A valine on a target helix, two places along from a loop glycine, offers a greasy foothold to the starting design, a 69-residue minibinder that lays its second and third helices against the site. The target is methylated-DNA--[protein]-cysteine S-methyltransferase from an Actinomycetes bacterium. Every structure and every gain or loss of binding here comes from computation, with no measurement to confirm it.

Target: MLGIGECPWRRRHPTRTGHGARTEQLTVASSLTWAIVTTPLGRFAIGGTEVAITTVLLPHEVSESDLDTDPSHLVGDAARQLDEFVTGTRRTFDLALSSEGTVFQEAVWQSLSMIDYGEIRSYGWVGDQVGSPKGPRAVGQALGKNPIPIFRPCHRVVGASGLGGYGGGLALKRALLELEGVDARYL

Starting design: MKVEEAIKILRELIDELEKRPDSRKYQQFIDFLQFVIRQYEDKGYDEEEFLIAARVASNLYKKYLERNQ

Co-folded model of the target and the binder:
């Protein structure tokens, strides 16, 4: 996986929230509100319901014309926490998150909670956590479909010989790791 | 490990987490465990994928206990 050409990471498509979700869960998505967060790393968008955050759009995915700018309390709080994280004053998040993946995808995304701020793990390590008969490539594909990046820190998963991939591009992945104190120059 | 044993373990984890005074900290994890059980019971989900999720749940439970005291 090179990460330079929108490989599996391109699956985060902004026109349909909850990529891979079942139809009944898409009905819930019709009640999303959004906040745009302008940071030194770019403009992010955070989407959610009254009860949970469901979506983070990375800078290349953000379009103001399609977003509700009157966020719920939860979405506004998530925006504040993201801003604090990017400015270096927050290391952990206190948020209700909800996603609608396959069982394998959800297992992979949940395993990310075991990777603390400033730590990195390999795709193989994630595979070991999920007991992956499917191997590191399937793990990478599931990570690329993470609907809530940063809050679920898929940027902390790297390849054996380099950064691997990232839906927001390797420049953003490297910047996130460097924010966390990881020397990503040698990855 | 058999699926029936894994379901029992997952339900016991949910019960334990829900009894905690700080159960809100684990709500995403509780929701995940319930989702996994529901997918298997409702749709006859692939046994292998279910056991993967149960293994992740057990590992996450251990990590949350260690890191939250």
């Amino acid at each position: 996986m090179l990460g330079i050409g929108e490989c599996p990471w391109r699956r985060r498509h902004p026109t349909r929230t909850g990529h891979g979700a079942r139809t009944e869960q898409l009905t819930v998505a019709s009640s999303l509100t959004w906040a745009i967060v302008t940071t030194p790393l770019g403009r992010f968008a955070i989407g959610g319901t009254e009860v949970a955050i469901t979506t983070v759009l990375l800078p290349h995915e953000v379009s103001e014309s399609d977003l509700d700018t009157d966020p719920s309390h939860l979405v506004g709080d998530a925006a504040r926490q993201l801003d604090e994280f990017v400015t270096g004053t927050r290391r952990t998040f206190d948020l209700a998150l909800s996603s609608e993946g396959t069982v394998f995808q959800e297992a992979v995304w949940q395993s990310l909670s075991m990777i603390d701020y400033g730590e990195i793990r390999s795709y193989g390590w994630v595979g070991d956590q999920v007991g992956s008969p499917k191997g590191p490539r399937a793990v990478g594909q599931a990570l690329g479909k993470n609907p809530i990046p940063i809050f679920r820190p898929c940027h902390r998963v790297v390849g054996a010989s380099g950064l691997g991939g990232y839906g927001g591009g390797l420049a953003l992945k490297r910047a996130l790791l460097e924010l966390e104190g990881v020397d990503a120059r040698y990855l | 490990m058999k699926v029936e044993e894994a379901i029992k373990i997952l339900r016991e984890l949910i019960d334990e987490l829900e009894k905690r005074p700080d159960s809100r900290k684990y709500q995403q994890f509780i929701d995940f465990l319930q989702f996994v059980i529901r997918q298997y019971e409702d749709k006859g989900y692939d046994e292998e994928e279910f056991l993967i999720a149960a293994r992740v749940a057990s590992n996450l439970y251990k990590k949350y206990l260690e890191r939250n005291q």

Substitutions are always in the binder, and each design is built on and compared with the best design so far.

## Design 1: Positions 35, 52 and 56

Q: Phe35 packs on target Val103 and Glu106, Ile52 on Val130, and Val56 on Ala107 and Val130. Does a design with Phe35Met, Ile52Tyr and Val56Gln outperform the start at binding?

A: No, it is predicted to underperform badly, and no reliable pose emerges. Disturbing three hydrophobic contacts together may be too much, though no single substitution can be blamed.

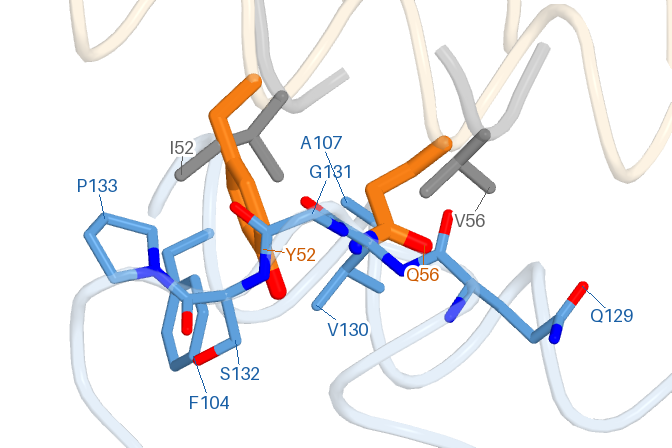
Ile52Tyr and Val56Gln overlaid on the earlier pose near Ala107 and Val130, with old side chains gray, new ones orange and target residues blue. These views use one predicted model apiece and draw its polar contacts as dashes; the text follows the consensus of the predictions, so the two can differ.

## Design 2: Position 62

Q: Lys62, on helix 3, has no lasting contact with the target. What's Lys62Glu likely to do to binding?

A: Likely enhance it, so the substitution stays. Glu62 makes no lasting contact either. Binder Val36 and Ala53 now reach target Val103 while some other packing is lost, but the contacts do not really explain the gain.

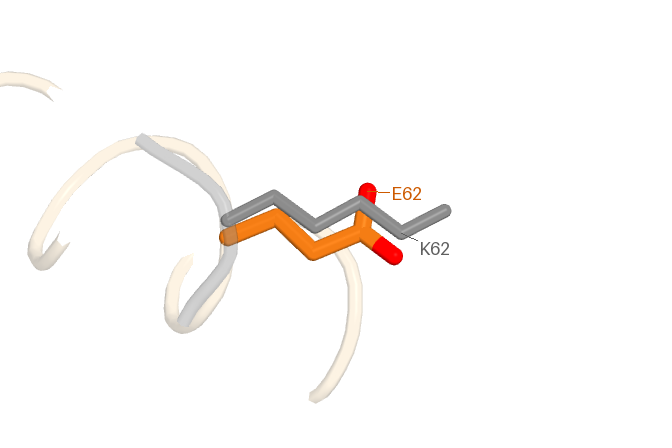
Lys62Glu, with the old binder overlaid on the new pose and no target residue near enough to draw.

## Design 3: Position 35

Q: Phe35 now rests on target Thr102, Val103 and Glu106. Would Phe35Lys tighten or loosen the grip?

A: Loosen it greatly, the prediction says. Lys35 forms salt bridges with target Glu100 and Glu106 and hydrogen-bonds to the Ser99 backbone, and the pose shifts. Exposed charge pairs apparently cannot replace a ring covering Val103.

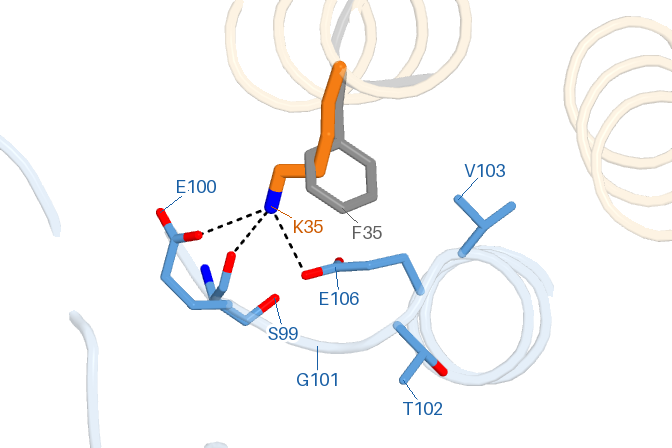
Phe35Lys beside target Ser99, Glu100, Val103 and Glu106.

## Design 4: Positions 28 and 52

Q: Gln28 hydrogen-bonds to the backbone of target Leu95 and packs on Leu97, while Ile52 no longer has a steady contact. Does a design with Gln28Asn and Ile52Ala outperform the best design so far?

A: Yes, by a wide predicted margin, and both are carried forward. In a shifted pose, Asn28 bonds to the backbones of both Leu95 and Leu97, and Ala52 nestles against Val130 and Pro133. Binder Glu49 also gains a bond to the target Phe104 backbone. Shorter side chains may let the helices settle closer, but the credit cannot be divided.

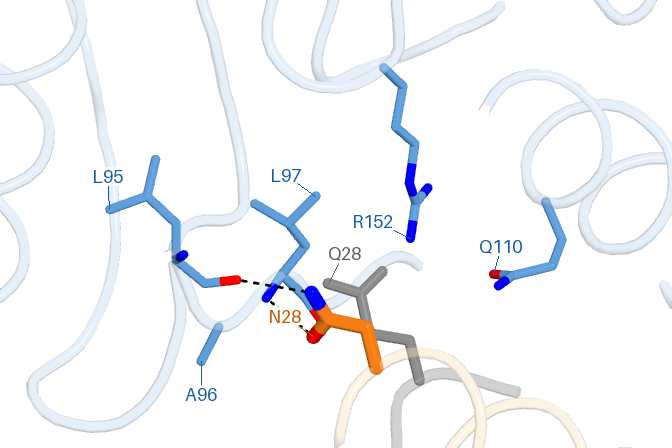
Gln28Asn beside target Leu95, Ala96 and Leu97.

## Design 5: Positions 24 and 32

Q: Arg24 now has no steady partner, whereas Phe32 lies across target Glu106, Ala107 and Gln110. What are Arg24His and Phe32Leu likely to do to binding?

A: Likely diminish it severely, with no dependable pose. Leucine may cover this stretch of helix less well than a flat ring, although its effect is not isolated.

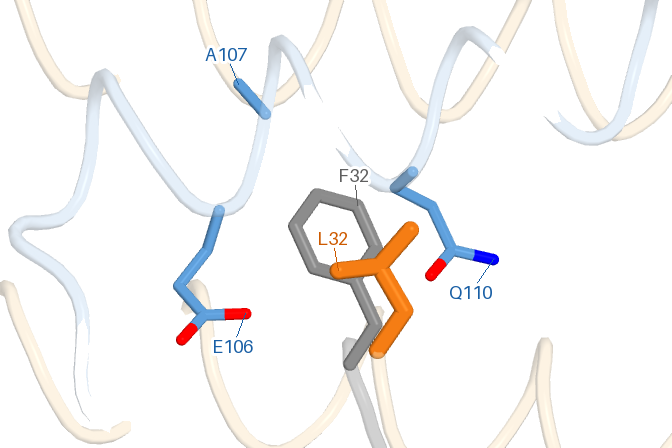
Phe32Leu overlaid on the earlier pose, near target Glu106, Ala107 and Gln110.

## Design 6: Positions 22, 31 and 49

Q: Asp22 and Asp31 make no steady target contact. Glu49 packs on target Val103, Phe104 and Lys134, bonds to the Phe104 backbone and forms a salt bridge with Lys134. Would Asp22Pro, Asp31Asn and Glu49Asn tighten or loosen the grip?

A: They are expected to loosen it. The pose shifts, Pro22 and Asn31 find no partners, and Asn49 keeps only Val103. Losing the glutamate's reach and charge is a plausible cause.

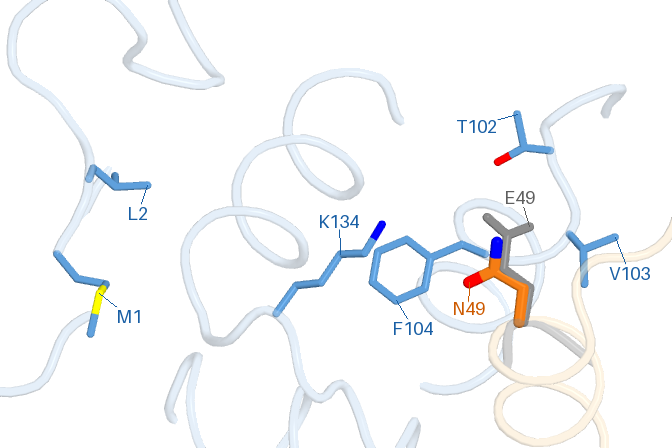
Glu49Asn near target Val103, Phe104 and Lys134.

## Design 7: Position 35

Q: In the current pose, Phe35 packs on target Val103 and Glu106. Does Phe35Lys, on this background, outperform the best design so far?

A: No, predicted binding falls far short. The pose moves as Lys35 engages target Glu106 and the Ser99 backbone and leaves Val103. The same result on two backgrounds suggests that nonpolar packing matters more here than matching charge.

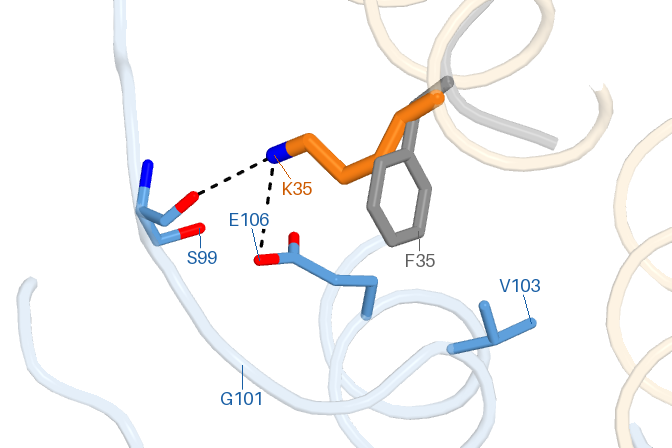
Phe35Lys with target Ser99, Val103 and Glu106.

## Design 8: Positions 55, 56 and 67

Q: Arg55 bonds to the backbones of target Asp128 and Gln129. Val56 packs among Ala107, Gln110, Ser111, Gln129 and Val130. Arg67 bonds to the Ser113 backbone and pairs with Asp116. What are Arg55His, Val56Ala and Arg67Val likely to do to binding?

A: Likely diminish it. In a shifted pose, His55 rests on Val130 and Gly131, Ala56 packs only on Val130 while its backbone bonds to Gln129, and Val67 loses touch. Thinner packing and the missing arginine bonds could each contribute.

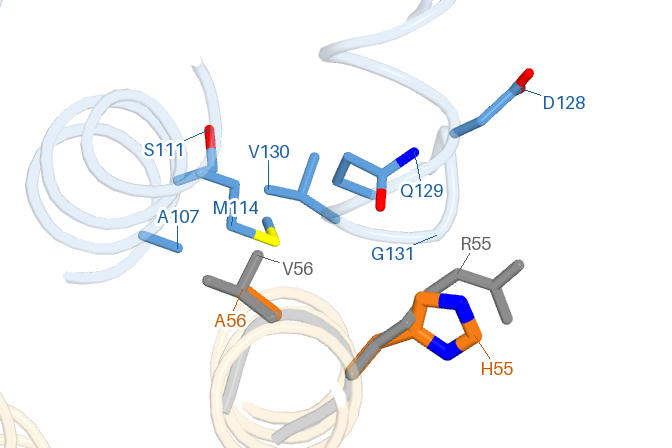
Val56Ala and Arg55His near target Ala107, Gln129, Val130 and Gly131.

## Design 9: Positions 28 and 53

Q: Asn28 holds the backbone of target Leu95 and Leu97, and Ala53 just grazes Val103 and Ala107. Would Asn28Asp and Ala53Trp tighten or loosen the grip?

A: Loosen it sharply, as modelled. The binder adopts a different pose, with Asp28 turning to target Gln110 and Arg152, and Trp53 lying on Val103, Phe104 and Pro133. Aspartate lacks the amide's hydrogen-bond donor and tryptophan needs much more room, so either could displace the binder.

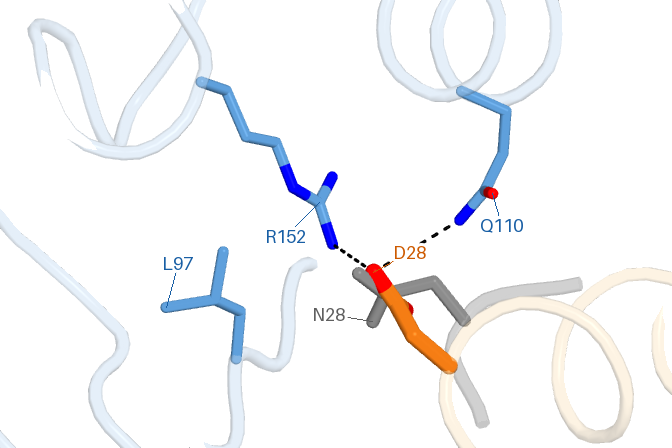
Asn28Asp near target Leu97, Gln110 and Arg152, with the old binder overlaid on the new pose.

## Design 10: Positions 49, 55 and 67

Q: Glu49 engages target Phe104 and Lys134, Arg55 the Asp128 and Gln129 backbones, and Arg67 both Ser113 and Asp116. Does a design with Glu49Phe, Arg55Lys and Arg67Asp outperform the best design so far?

A: No, it is computed to bind far less well. The pose shifts, and Phe49 packs on Phe104, Pro133 and Lys134 without any polar bond. Lys55 retains just the Asp128 bond. Asp67 sits near target Asp116, probably turning attraction into repulsion.

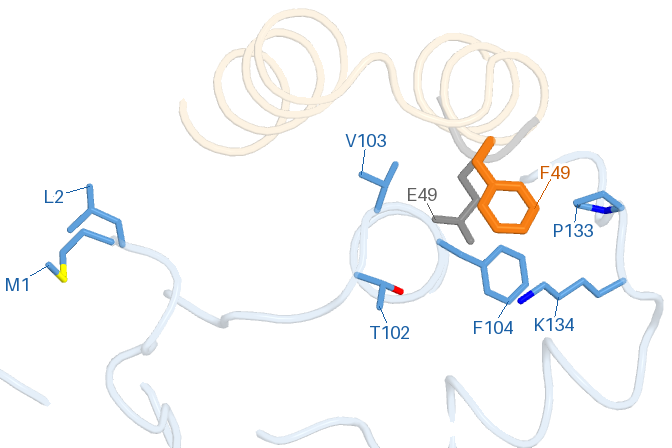
Glu49Phe among target Phe104, Pro133 and Lys134.

## Design 11: Position 28

Q: Asn28 packs on target Leu97 and bonds to its backbone and that of Leu95. What's Asn28Val likely to do to binding?

A: Likely diminish it drastically, and no trustworthy pose is found. Valine is similar in size, but its side chain cannot hydrogen-bond. This lone substitution suggests that the loop needs a polar partner for its backbone.

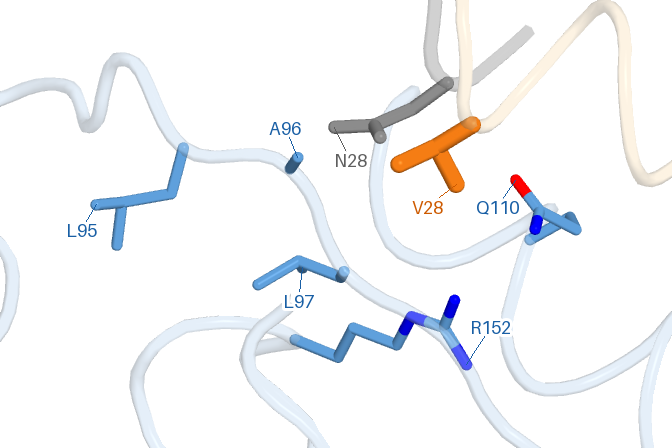
Asn28Val beside target Leu95, Ala96 and Leu97.

## Design 12: Position 49

Q: Glu49 lies against target Val103 and links the Phe104 backbone with Lys134. Would Glu49Asn alone tighten or loosen the grip?

A: The prediction is a much looser grip. Asn49 keeps no steady contact, the pose slides, and binder Ala52 leaves target Val130. Asparagine is probably too short, and it has no charge for Lys134. Why the loss was milder in Design 6 is unclear.

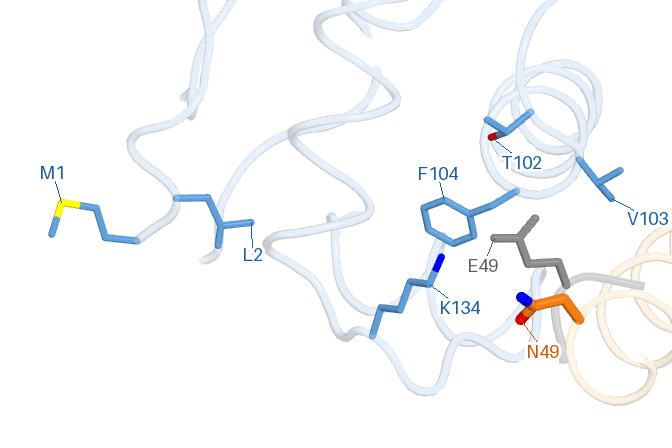
Glu49Asn with target Val103, Phe104 and Lys134.

## Design 13: Positions 24, 50 and 59

Q: Arg24 has no steady contact, Phe50 only brushes target Val103, and Asn59 packs on Met114 and hydrogen-bonds to Gln129. Does a design with Arg24His, Phe50Val and Asn59Lys outperform the best design so far?

A: Yes, it is predicted to outperform, and all three are kept. His24 and Val50 remain peripheral, while Lys59 packs on both Met114 and Gln129. Its long carbon chain may suit that surface, though it is not tested alone. Since Arg24His is tolerated here, Phe32Leu becomes the likelier cause of the loss in Design 5.

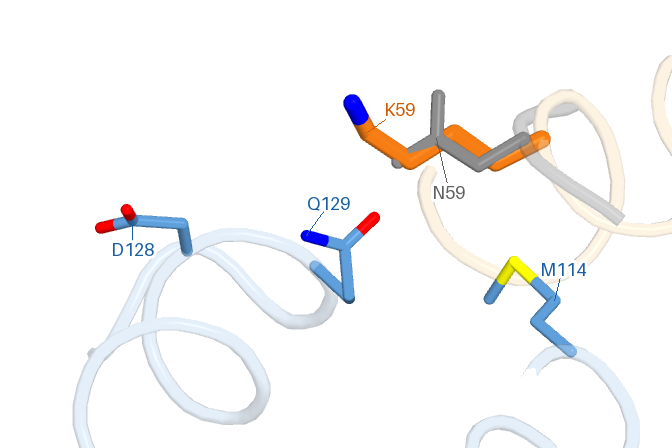
Asn59Lys near target Met114, Asp128 and Gln129.

## Design 14: Positions 36, 49 and 64

Q: Val36 packs on target Val103, Glu49 bonds to Phe104 and Lys134, and Tyr64 skims Ser113. What are Val36Phe, Glu49Leu and Tyr64Ile likely to do to binding?

A: Likely diminish it heavily, leaving no credible pose. Leucine cannot make the glutamate's polar bonds, which fits the other results at position 49, and Phe36 might also crowd Val103.

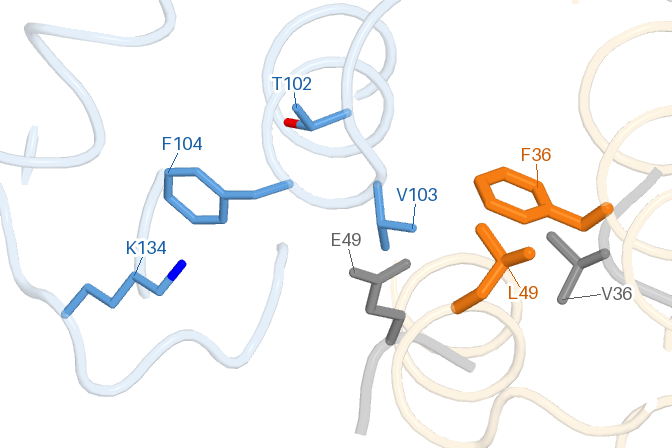
Glu49Leu and Val36Phe around target Val103, Phe104 and Lys134.

## Design 15: Positions 28 and 48

Q: Asn28 bonds to the backbone of target Leu95 and Leu97, and Glu48 leans on Pro133. Would Asn28Tyr and Glu48Tyr tighten or loosen the grip?

A: They are expected to loosen it considerably. In a shifted pose, Tyr28 packs on Leu97, Gln110 and Arg152 and hydrogen-bonds to Arg152, while Tyr48 scarcely meets Pro133. The new contacts seem a poor exchange for the lost backbone bonds.

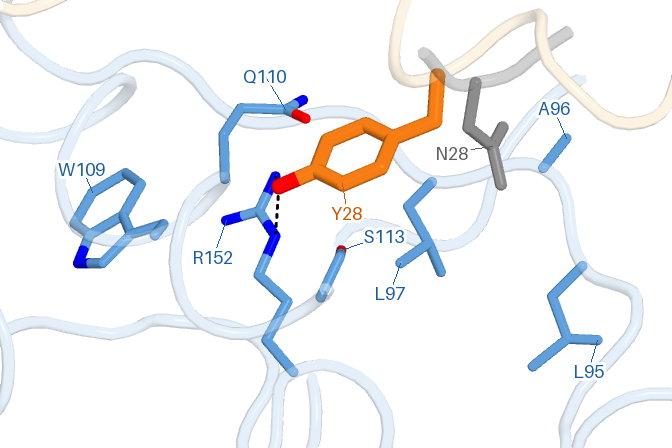
Asn28Tyr among target Leu97, Gln110 and Arg152.

## Design 16: Positions 46, 49 and 64

Q: Asp46, in a binder loop, and Glu49 both form salt bridges with target Lys134, and Tyr64 lightly touches Ser113. Does a design with Asp46Ser, Glu49Tyr and Tyr64Phe outperform the best design so far?

A: No, it is predicted to fall far behind, without a convincing pose. Removing both acidic partners of Lys134 is a likely reason.

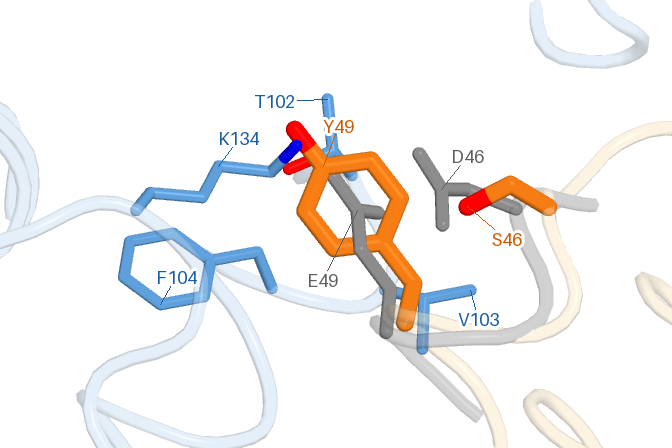
Glu49Tyr and Asp46Ser overlaid on the earlier pose, near target Phe104 and Lys134.

## Design 17: Positions 24 and 63

Q: His24 has no lasting contact, while Lys63 packs on target Met114 and pairs with Asp116. What are His24Asn and Lys63Arg likely to do to binding?

A: Likely nothing, and they are not adopted. Asn24 stays free. Arg63 preserves both contacts and adds a bond to the Met114 backbone, so either long, positive side chain seems to serve.

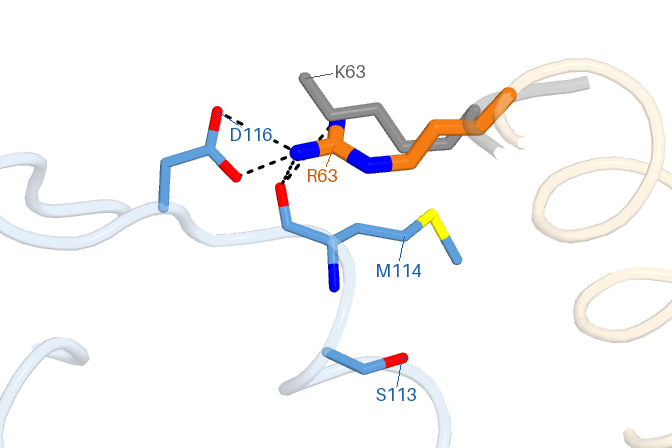
Lys63Arg beside target Ser113, Met114 and Asp116.

## The resulting binder

The best overall is Design 13, carrying Arg24His, Gln28Asn, Phe50Val, Ile52Ala, Asn59Lys and Lys62Glu. It is predicted to bind far better than the start, with a confidently modelled interface.

Final design: MKVEEAIKILRELIDELEKRPDSHKYQNFIDFLQFVIRQYEDKGYDEEEVLAAARVASKLYEKYLERNQ

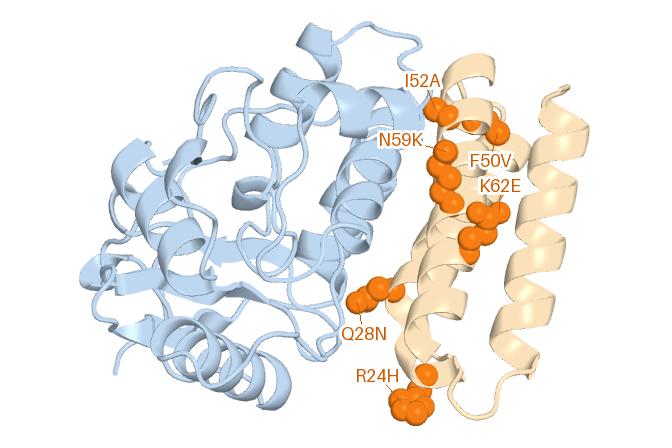
The final complex, with the target pale blue, the binder pale orange and side chains that differ from the start as orange spheres.

The predictions most clearly favor three binder residues: asparagine at 28 for the target's Leu95 and Leu97 backbone, phenylalanine at 35 over Val103, and glutamate at 49 for the Phe104 backbone and Lys134. Each suffers when replaced alone.

Evidence from combined substitutions also favors a ring at 32 against target Glu106, Ala107 and Gln110, and compact nonpolar residues at 36, 52, 53 and 56 along Val103, Ala107 and Val130. Binder Asp46 gives Lys134 a second partner. Long, positive side chains suit positions 55, 59, 63 and 67, which line the target's Gln129 region, Met114 and Asp116.

The predictions argue against bulky residues at close-fitting positions, an acid facing Asp116, trading the ring on Val103 for salt bridges, and giving up backbone hydrogen bonds for extra packing.